The target is an N-acetyltransferase from Lachnospiraceae.

Target sequence: MKEYLREATKDDVDLLFKWTNDPAVRKNSFSSEKITYEEHTSWYRSLLENKNCKQYIYMCGDCPIGQIRIVQKEKNAEISYSICTEKRSQGYGAKMLELVKNQVFKDFPMVDKLTGLVKTDNLASKKAFENAGYEEKYSMFEFVRVD

Starting nanobody, numbered sequentially along its chain: EVQLVESGGGLVQPGGSLRLSCAASGRTISTYFMAWYRQAPGKGRELVAGITLSGRTKYADSVKGRFTISRDNAKNTLYLQMNSLRPEDTAVYYCVAVFGPDTIPDTYRLASYGYWGQGTLVTVSS

Predicted starting complex, target first:
Amino acid sequence: MKEYLREATKDDVDLLFKWTNDPAVRKNSFSSEKITYEEHTSWYRSLLENKNCKQYIYMCGDCPIGQIRIVQKEKNAEISYSICTEKRSQGYGAKMLELVKNQVFKDFPMVDKLTGLVKTDNLASKKAFENAGYEEKYSMFEFVRVD
Amino acid sequence: EVQLVESGGGLVQPGGSLRLSCAASGRTISTYFMAWYRQAPGKGRELVAGITLSGRTKYADSVKGRFTISRDNAKNTLYLQMNSLRPEDTAVYYCVAVFGPDTIPDTYRLASYGYWGQGTLVTVSS
Repeated sequence: MKEYLREATKDDVDLLFKWTNDPAVRKNSFSSEKITYEEHTSWYRSLLENKNCKQYIYMCGDCPIGQIRIVQKEKNAEISYSICTEKRSQGYGAKMLELVKNQVFKDFPMVDKLTGLVKTDNLASKKAFENAGYEEKYSMFEFVRVD
Repeated sequence: EVQLVESGGGLVQPGGSLRLSCAASGRTISTYFMAWYRQAPGKGRELVAGITLSGRTKYADSVKGRFTISRDNAKNTLYLQMNSLRPEDTAVYYCVAVFGPDTIPDTYRLASYGYWGQGTLVTVSS
């Protein structure tokens, strides 16, 4: 089966809605609550119109198995990605993160760096980035004063 | 690119009130997560309040019940109403915008991918 990235279109709105409300995806977001369909469609329309952003779908043949979104800020491309529940822990994350390198440099000629943020307890994502040849740069430690 | 300019800071007595404004330009804020952060002297930046695209809000425990975040998408402006001010609220207050609903809920993403204003000083002292 051929594996590749394609650009998302307005026809992908329901697929991406299903994936964004996956509990594992929500756990890693600012709000862990489910996103309403109206919130998603309003945001998705804005995403498709924003020239600094591209949404991709990771395909295996005719089967969509993951998504990766790129948001450009200056010379940096921010990565947000997910693999559908049924295909996790099979190496597809690393493959997608590898494929996106050339896609981003083609679609965003000013970008010279791709970055992703990974929570410390998300070991699968950390391994996917490492296996795709990304380099860990920083750890953040904090102490929160109580009272 | 989004540019943010805070205003409304100043000197106020304990128990007083201030309203901070954050005027945005470059893009409309209707599809951005918006927040207020503050930084007291010698301390790191901390979240004060955040508001999602749909208007859901989150507050730091230290300000809950006293501060209200709101936004007016038509005026492209974010607000922070601060009531019952305490000396501990003395800080530089920053407006921040991050694109999209799928944001990581920690300070690293805001620092790395957010657009920040230059800040407005609030001093609470008798």

All structures and binding effects described here are predicted by computation; none has been measured in a laboratory.

## Trial 1: Positions 31 and 54

What happens when the binder changes threonine 31 to glycine in CDR1 and serine 54 to glycine in CDR2?

Prediction: The variant is far superior by the score. Hydrogen bonds to target Ser46 and Glu39 disappear, but the binder shifts and its Phe99 reaches target Val71. Smaller residues may let it settle better, though neither can be credited alone. This design becomes the template, the running best on which trials are built.

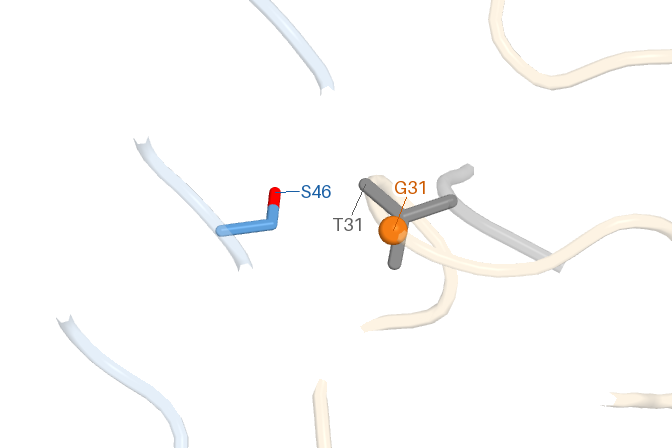
Threonine 31 to glycine beside target Ser46, with the old side chain gray, the new residue orange and the target blue. These views use one predicted model apiece and draw its polar contacts as dashes; the discussion ignores those that don't recur across predictions.

## Trial 2: Positions 103 and 115

How does CDR3 respond to threonine 103 to leucine and tyrosine 115 to leucine?

Prediction: A large predicted loss follows. In the template, Thr103 grazes target Ser31 and Tyr115 rests against target Lys73. The variant cannot be placed reliably, leaving the cause open.

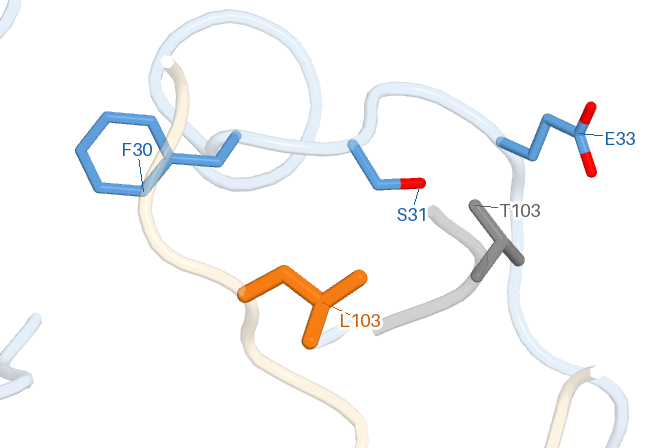
Threonine 103 to leucine, overlaid on the template's pose near target Phe30, Ser31 and Glu33.

## Trial 3: Positions 53 and 108

What about leucine 53 to isoleucine with tyrosine 108 to glycine?

Prediction: This pair is inferior by the score. Ile53 preserves the contact with target Trp43, whereas Gly108 gives up packing against target Met140 and a hydrogen bond to Glu142. The binder also moves, perhaps because glycine loosens CDR3.

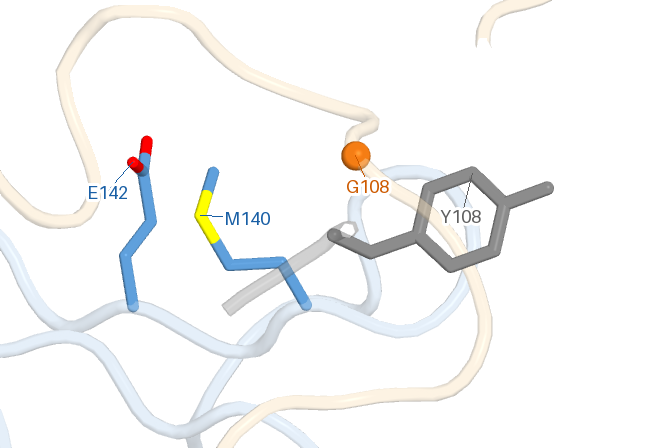
Tyrosine 108 to glycine near target Met140 and Glu142.

## Trial 4: Positions 31 and 103

What comes of returning glycine 31 to threonine while changing threonine 103 to glycine?

Prediction: The predicted loss is large. Thr31 recovers its hydrogen bond to target Ser46, but the binder shifts and its Arg109 loses a salt bridge to target Glu78. Restoring a local bond need not improve the whole interface.

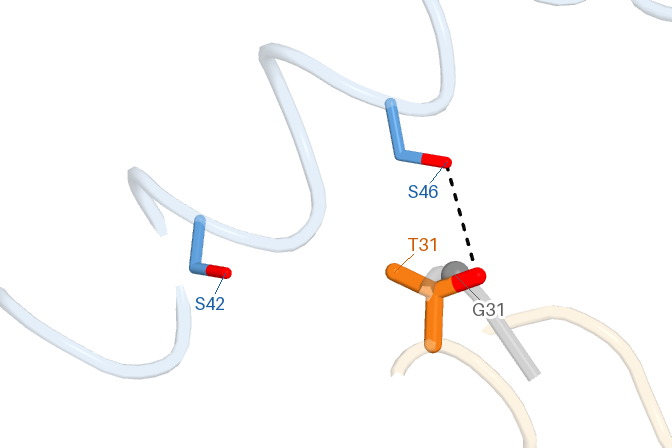
Glycine 31 to threonine beside target Ser42 and Ser46.

## Trial 5: Positions 103 and 113

How do threonine 103 to proline and tyrosine 113 to phenylalanine fare?

Prediction: Together they are far inferior by the score. Pro103 meets target Phe30, and Phe113 still lies against target Glu78 and Leu117. However, the hydrogen bonds to target Thr115 go with the tyrosine hydroxyl, and the repositioned binder loses its salt bridge to Glu78. Either substitution could be responsible.

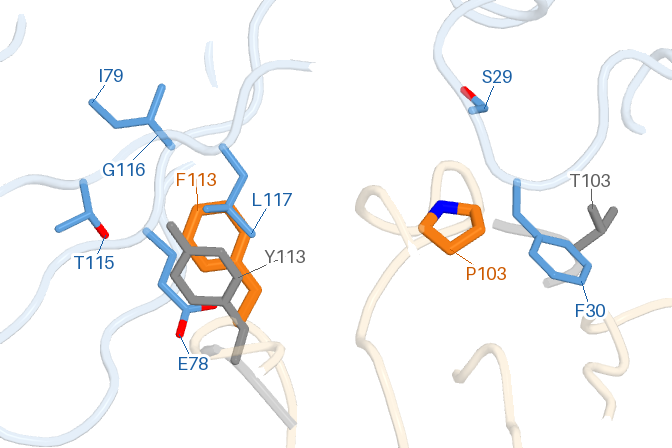
Tyrosine 113 to phenylalanine and threonine 103 to proline, with target Phe30, Glu78, Thr115 and Leu117.

## Trial 6: Positions 31 and 105

What is the effect of glycine 31 to tyrosine and proline 105 to phenylalanine?

Prediction: The result is a predicted loss. The new rings lie against target Ser46 and Phe30 respectively, while binder Phe99 loses target Val71. Added bulk may cost a better fit elsewhere.

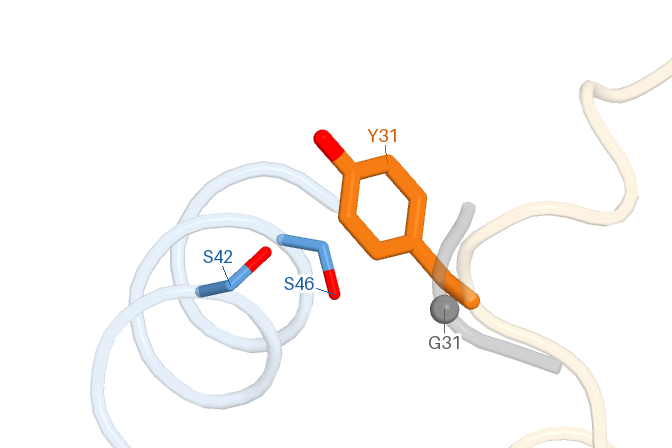
Glycine 31 to tyrosine beside target Ser42 and Ser46.

## Trial 7: Positions 112 and 115

Where do serine 112 to tryptophan and tyrosine 115 to glutamate lead?

Prediction: The design is inferior by the score. Trp112 adds packing against target Leu117 and Tyr138, and Glu115 stays against target Lys73, without a salt bridge despite their opposite charges. These contacts do not explain the decline.

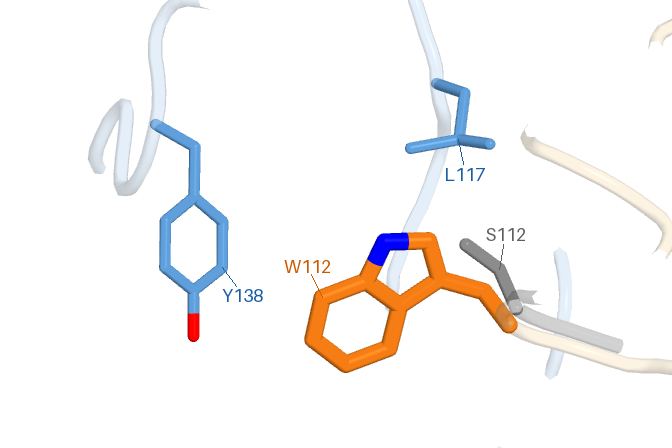
Serine 112 to tryptophan near target Leu117 and Tyr138.

## Trial 8: Positions 108 and 114

What if tyrosine 108 to arginine accompanies glycine 114 to aspartate?

Prediction: They bring a large predicted loss, with no dependable model of the complex. The template's Gly114 hydrogen-bonds to target Lys73 through its backbone, a geometry that a side chain might disturb. Charged Arg108 may also suit the target's nonpolar Met140 poorly.

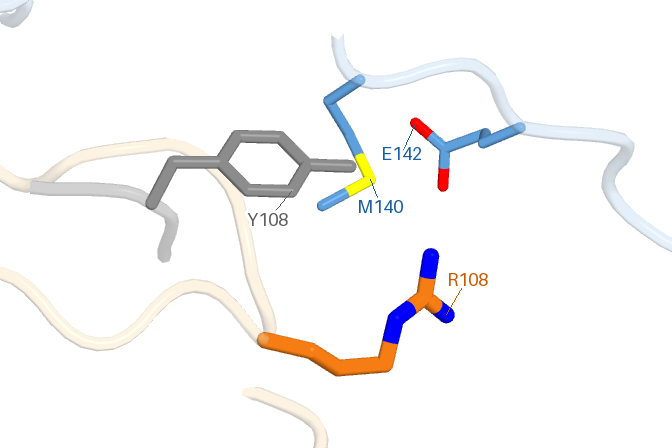
Tyrosine 108 to arginine, overlaid on the template's pose near target Met140 and Glu142.

## Trial 9: Positions 109 and 113

How does the binder take arginine 109 to tyrosine plus tyrosine 113 to histidine?

Prediction: By the score, it is inferior to the template. Both new rings contact target Leu117, but the salt bridge from 109 to target Glu78 and the hydrogen bonds from 113 to target Thr115 are gone. Packing alone seems a poor replacement.

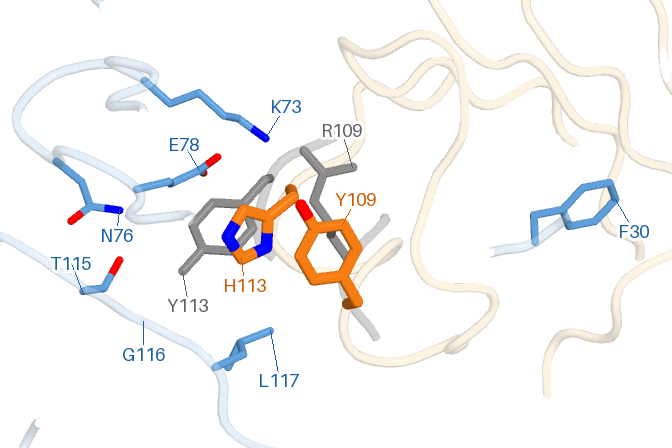
Tyrosine 113 to histidine and arginine 109 to tyrosine, with target Phe30, Glu78, Thr115 and Leu117.

## Trial 10: Positions 30 and 104

What follows from serine 30 to tyrosine and isoleucine 104 to leucine in the binder?

Prediction: The variant is about level by the score, so the template stays. Tyr30 drops a hydrogen bond to target Ser46, and Leu104, like isoleucine, only brushes target Phe30. Both positions appear tolerant, unless their effects cancel.

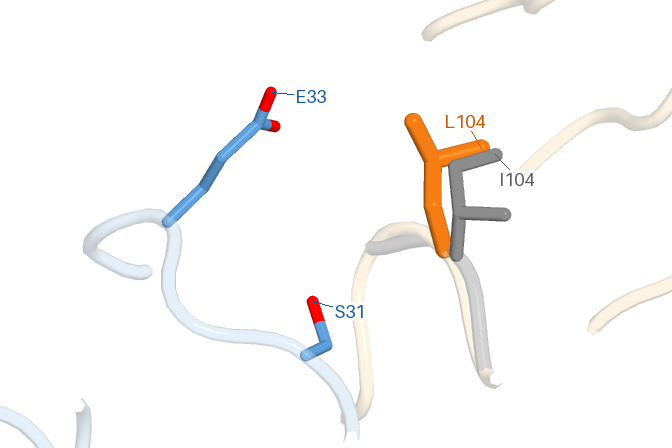
Isoleucine 104 to leucine near target Ser31 and Glu33.

## Trial 11: Positions 109 and 113 again

What about arginine 109 to histidine with tyrosine 113 to asparagine?

Prediction: This is a predicted loss. Asn113 hydrogen-bonds to target Glu78 but no longer reaches Thr115 or Leu117. His109 touches Glu78 without a salt bridge, as expected of a shorter, mostly neutral side chain.

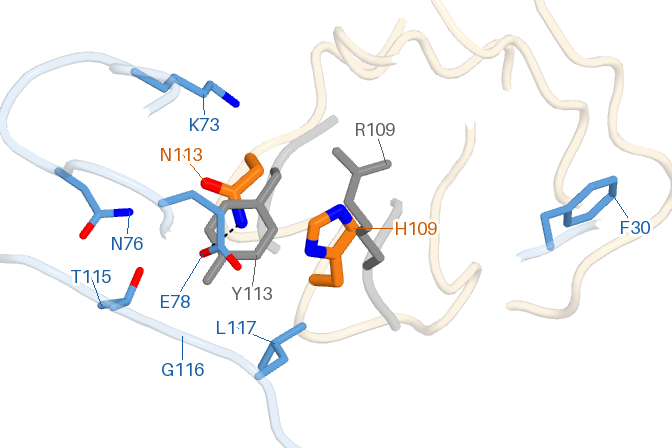
Tyrosine 113 to asparagine and arginine 109 to histidine, with target Phe30, Glu78, Thr115 and Leu117.

## Trial 12: Positions 108 and 115

How do two amides compare, tyrosine 108 to glutamine and tyrosine 115 to asparagine?

Prediction: They are inferior by the score. Gln108 trades target Met140 and Glu142 for Leu117 and Tyr138, while Asn115 hardly reaches target Lys73. A short amide probably covers lysine's hydrocarbon stem less well than a ring does.

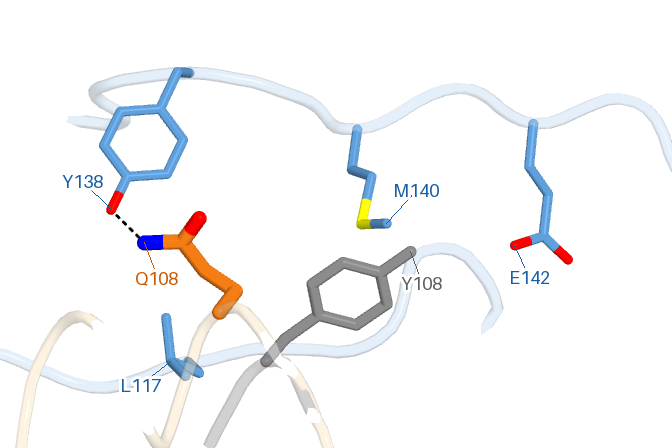
Tyrosine 108 to glutamine among target Leu117, Tyr138, Met140 and Glu142.

## Trial 13: Positions 56 and 99

What do arginine 56 to isoleucine and phenylalanine 99 to aspartate do?

Prediction: They cause a large predicted loss, and the binder's placement becomes uncertain. In the template, Arg56 forms salt bridges with target Glu33 and Glu39, while Phe99 nestles among target Trp43, Leu47, Cys53 and Val71. Isoleucine cannot pair with those acids, and aspartate would bring charge into a hydrophobic patch, so both plausibly hurt.

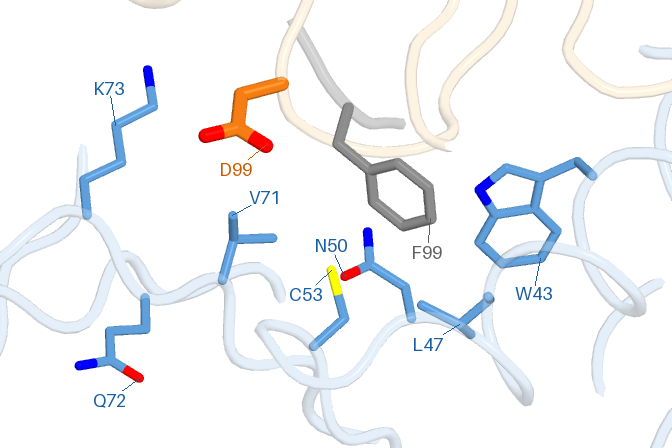
Phenylalanine 99 to aspartate among target Trp43, Leu47, Cys53 and Val71.

## Trial 14: Positions 54 and 115

How does glycine 54 to arginine work out alongside tyrosine 115 to phenylalanine?

Prediction: The pair is far inferior by the score and yields no trustworthy pose. Phe115 retains a ring, so suspicion falls more on bulky Arg54 crowding the area near target Glu39, although the trial cannot separate them.

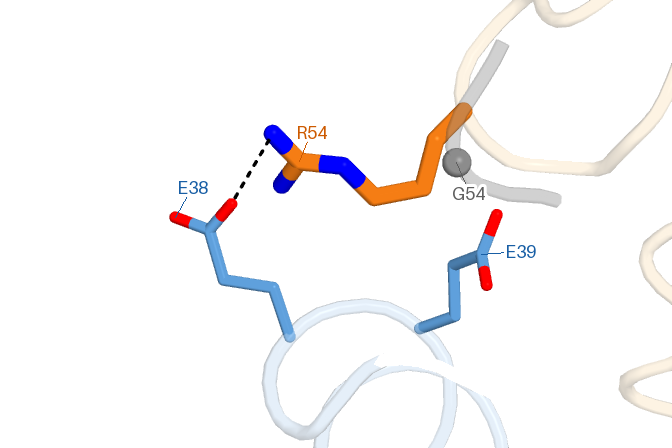
Glycine 54 to arginine beside target Glu38 and Glu39.

## Trial 15: Positions 99 and 114

What results from phenylalanine 99 to leucine and glycine 114 to glutamine?

Prediction: A large predicted loss results, with no reliable contacts to inspect. Leucine may underfill the patch around target Trp43 and Leu47, or Gln114 may upset the backbone bond to target Lys73.

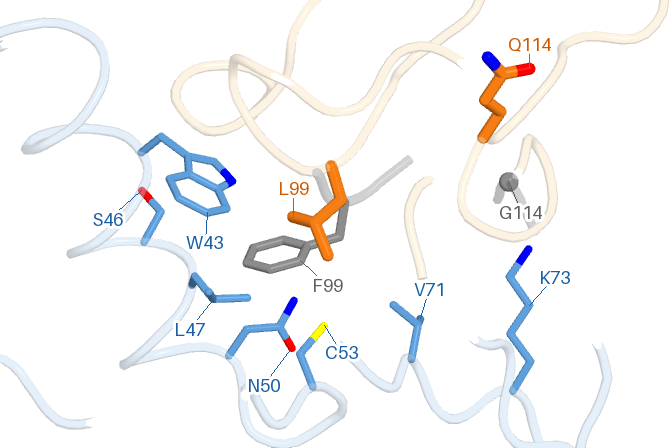
Phenylalanine 99 to leucine and glycine 114 to glutamine, with target Trp43, Leu47, Val71 and Lys73.

## Trial 16: Positions 99 and 109

How about phenylalanine 99 to methionine with arginine 109 to serine?

Prediction: This design is far inferior by the score, and its docking is unresolved. Flexible methionine lacks the flat face that phenylalanine offers the hydrophobic patch, and serine cannot form a salt bridge with target Glu78. Either could matter.

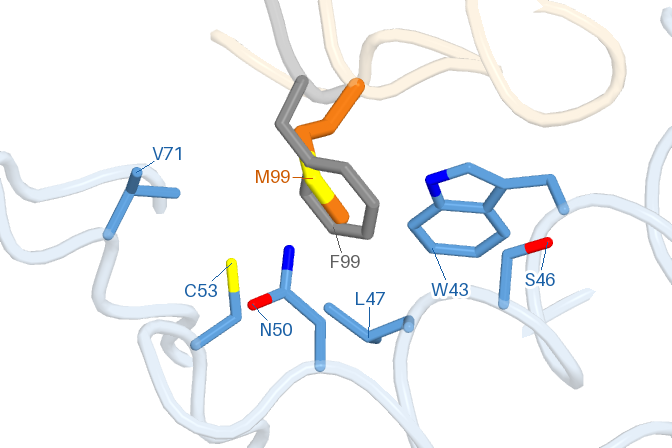
Phenylalanine 99 to methionine among target Trp43, Leu47, Cys53 and Val71.

## Trial 17: Positions 99 and 108

What happens with phenylalanine 99 to tyrosine and tyrosine 108 to leucine?

Prediction: The predicted loss is again large, and no convincing arrangement emerges. Burying the Tyr99 hydroxyl among the target's nonpolar residues may be costly, though Leu108 could share the blame.

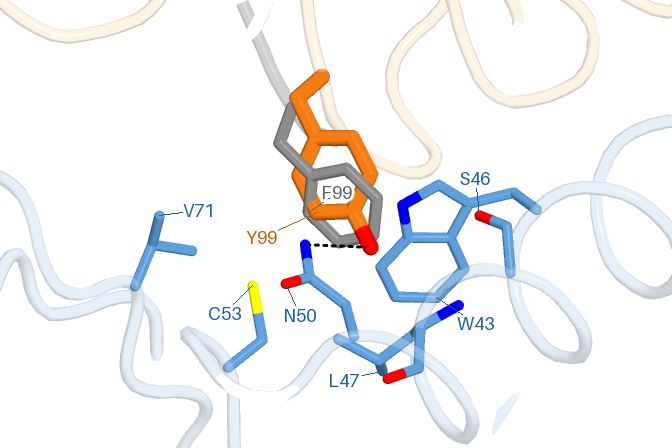
Phenylalanine 99 to tyrosine among target Trp43, Leu47, Cys53 and Val71.

## Trial 18: Positions 105 and 108

How do proline 105 to alanine and tyrosine 108 to alanine fare?

Prediction: They give a predicted gain, and both are carried forward. Ala108 gives up the hydrogen bond to target Glu142 and only skims Met140. Meanwhile, Ala105 settles against target Phe30, joined by binder Phe33, Thr52 and Lys58, as Asp106 lets go. Similar Phe30 contacts arose in the inferior variant of trial 6, so they are probably only part of the explanation.

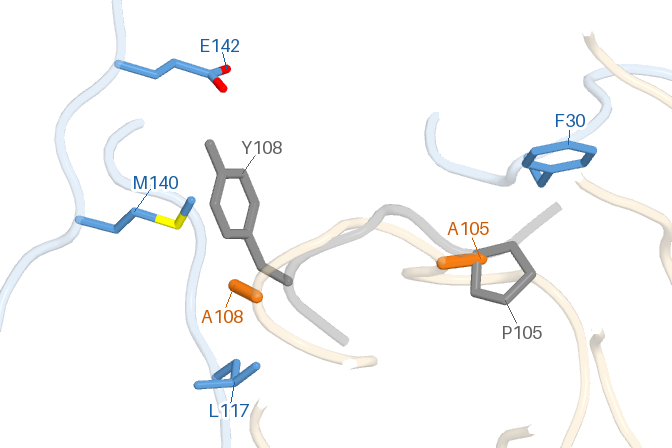
Tyrosine 108 to alanine and proline 105 to alanine, with target Phe30, Leu117, Met140 and Glu142.

## What this target wants

The best design comes from trial 18 and is far superior to the start by the score. It carries Gly31, Gly54, Ala105 and Ala108, and its interface is modelled with moderate confidence.

Final sequence: EVQLVESGGGLVQPGGSLRLSCAASGRTISGYFMAWYRQAPGKGRELVAGITLGGRTKYADSVKGRFTISRDNAKNTLYLQMNSLRPEDTAVYYCVAVFGPDTIADTARLASYGYWGQGTLVTVSS

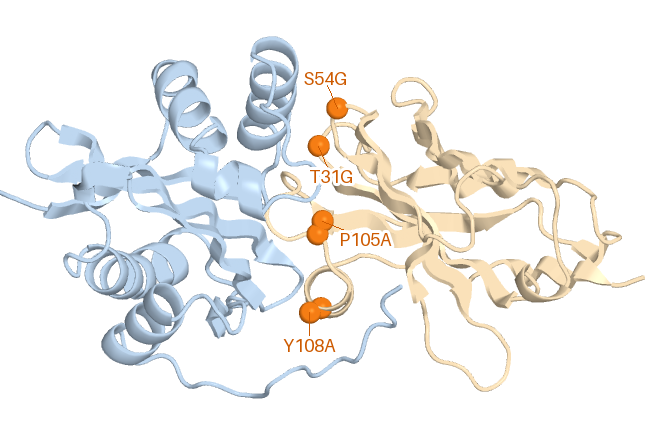
The final complex, with the target pale blue, the binder pale orange and side chains that differ from the start as orange spheres.

The predictions favor binder Phe99 in the hydrophobic patch formed by target Trp43, Leu47, Cys53 and Val71. They favor positive charge facing the target's acids, with Arg56 at Glu33 and Glu39 and Arg109 at Glu78. Binder Tyr113 supplies both a ring for target Leu117 and a hydroxyl for Thr115, while binder Gly114 and Tyr115 hold target Lys73.

Elsewhere, the predictions favor small residues in pairs: glycines at binder positions 31 and 54, and alanines at 105 and 108. Because every trial paired two substitutions, individual roles remain inferences. With that caveat, the predictions argue against adding bulk at 31 or 54, removing the charge at 56 or 109, stripping the hydroxyl from 113, giving 114 a side chain, or replacing Phe99 or Tyr115, even with a close relative.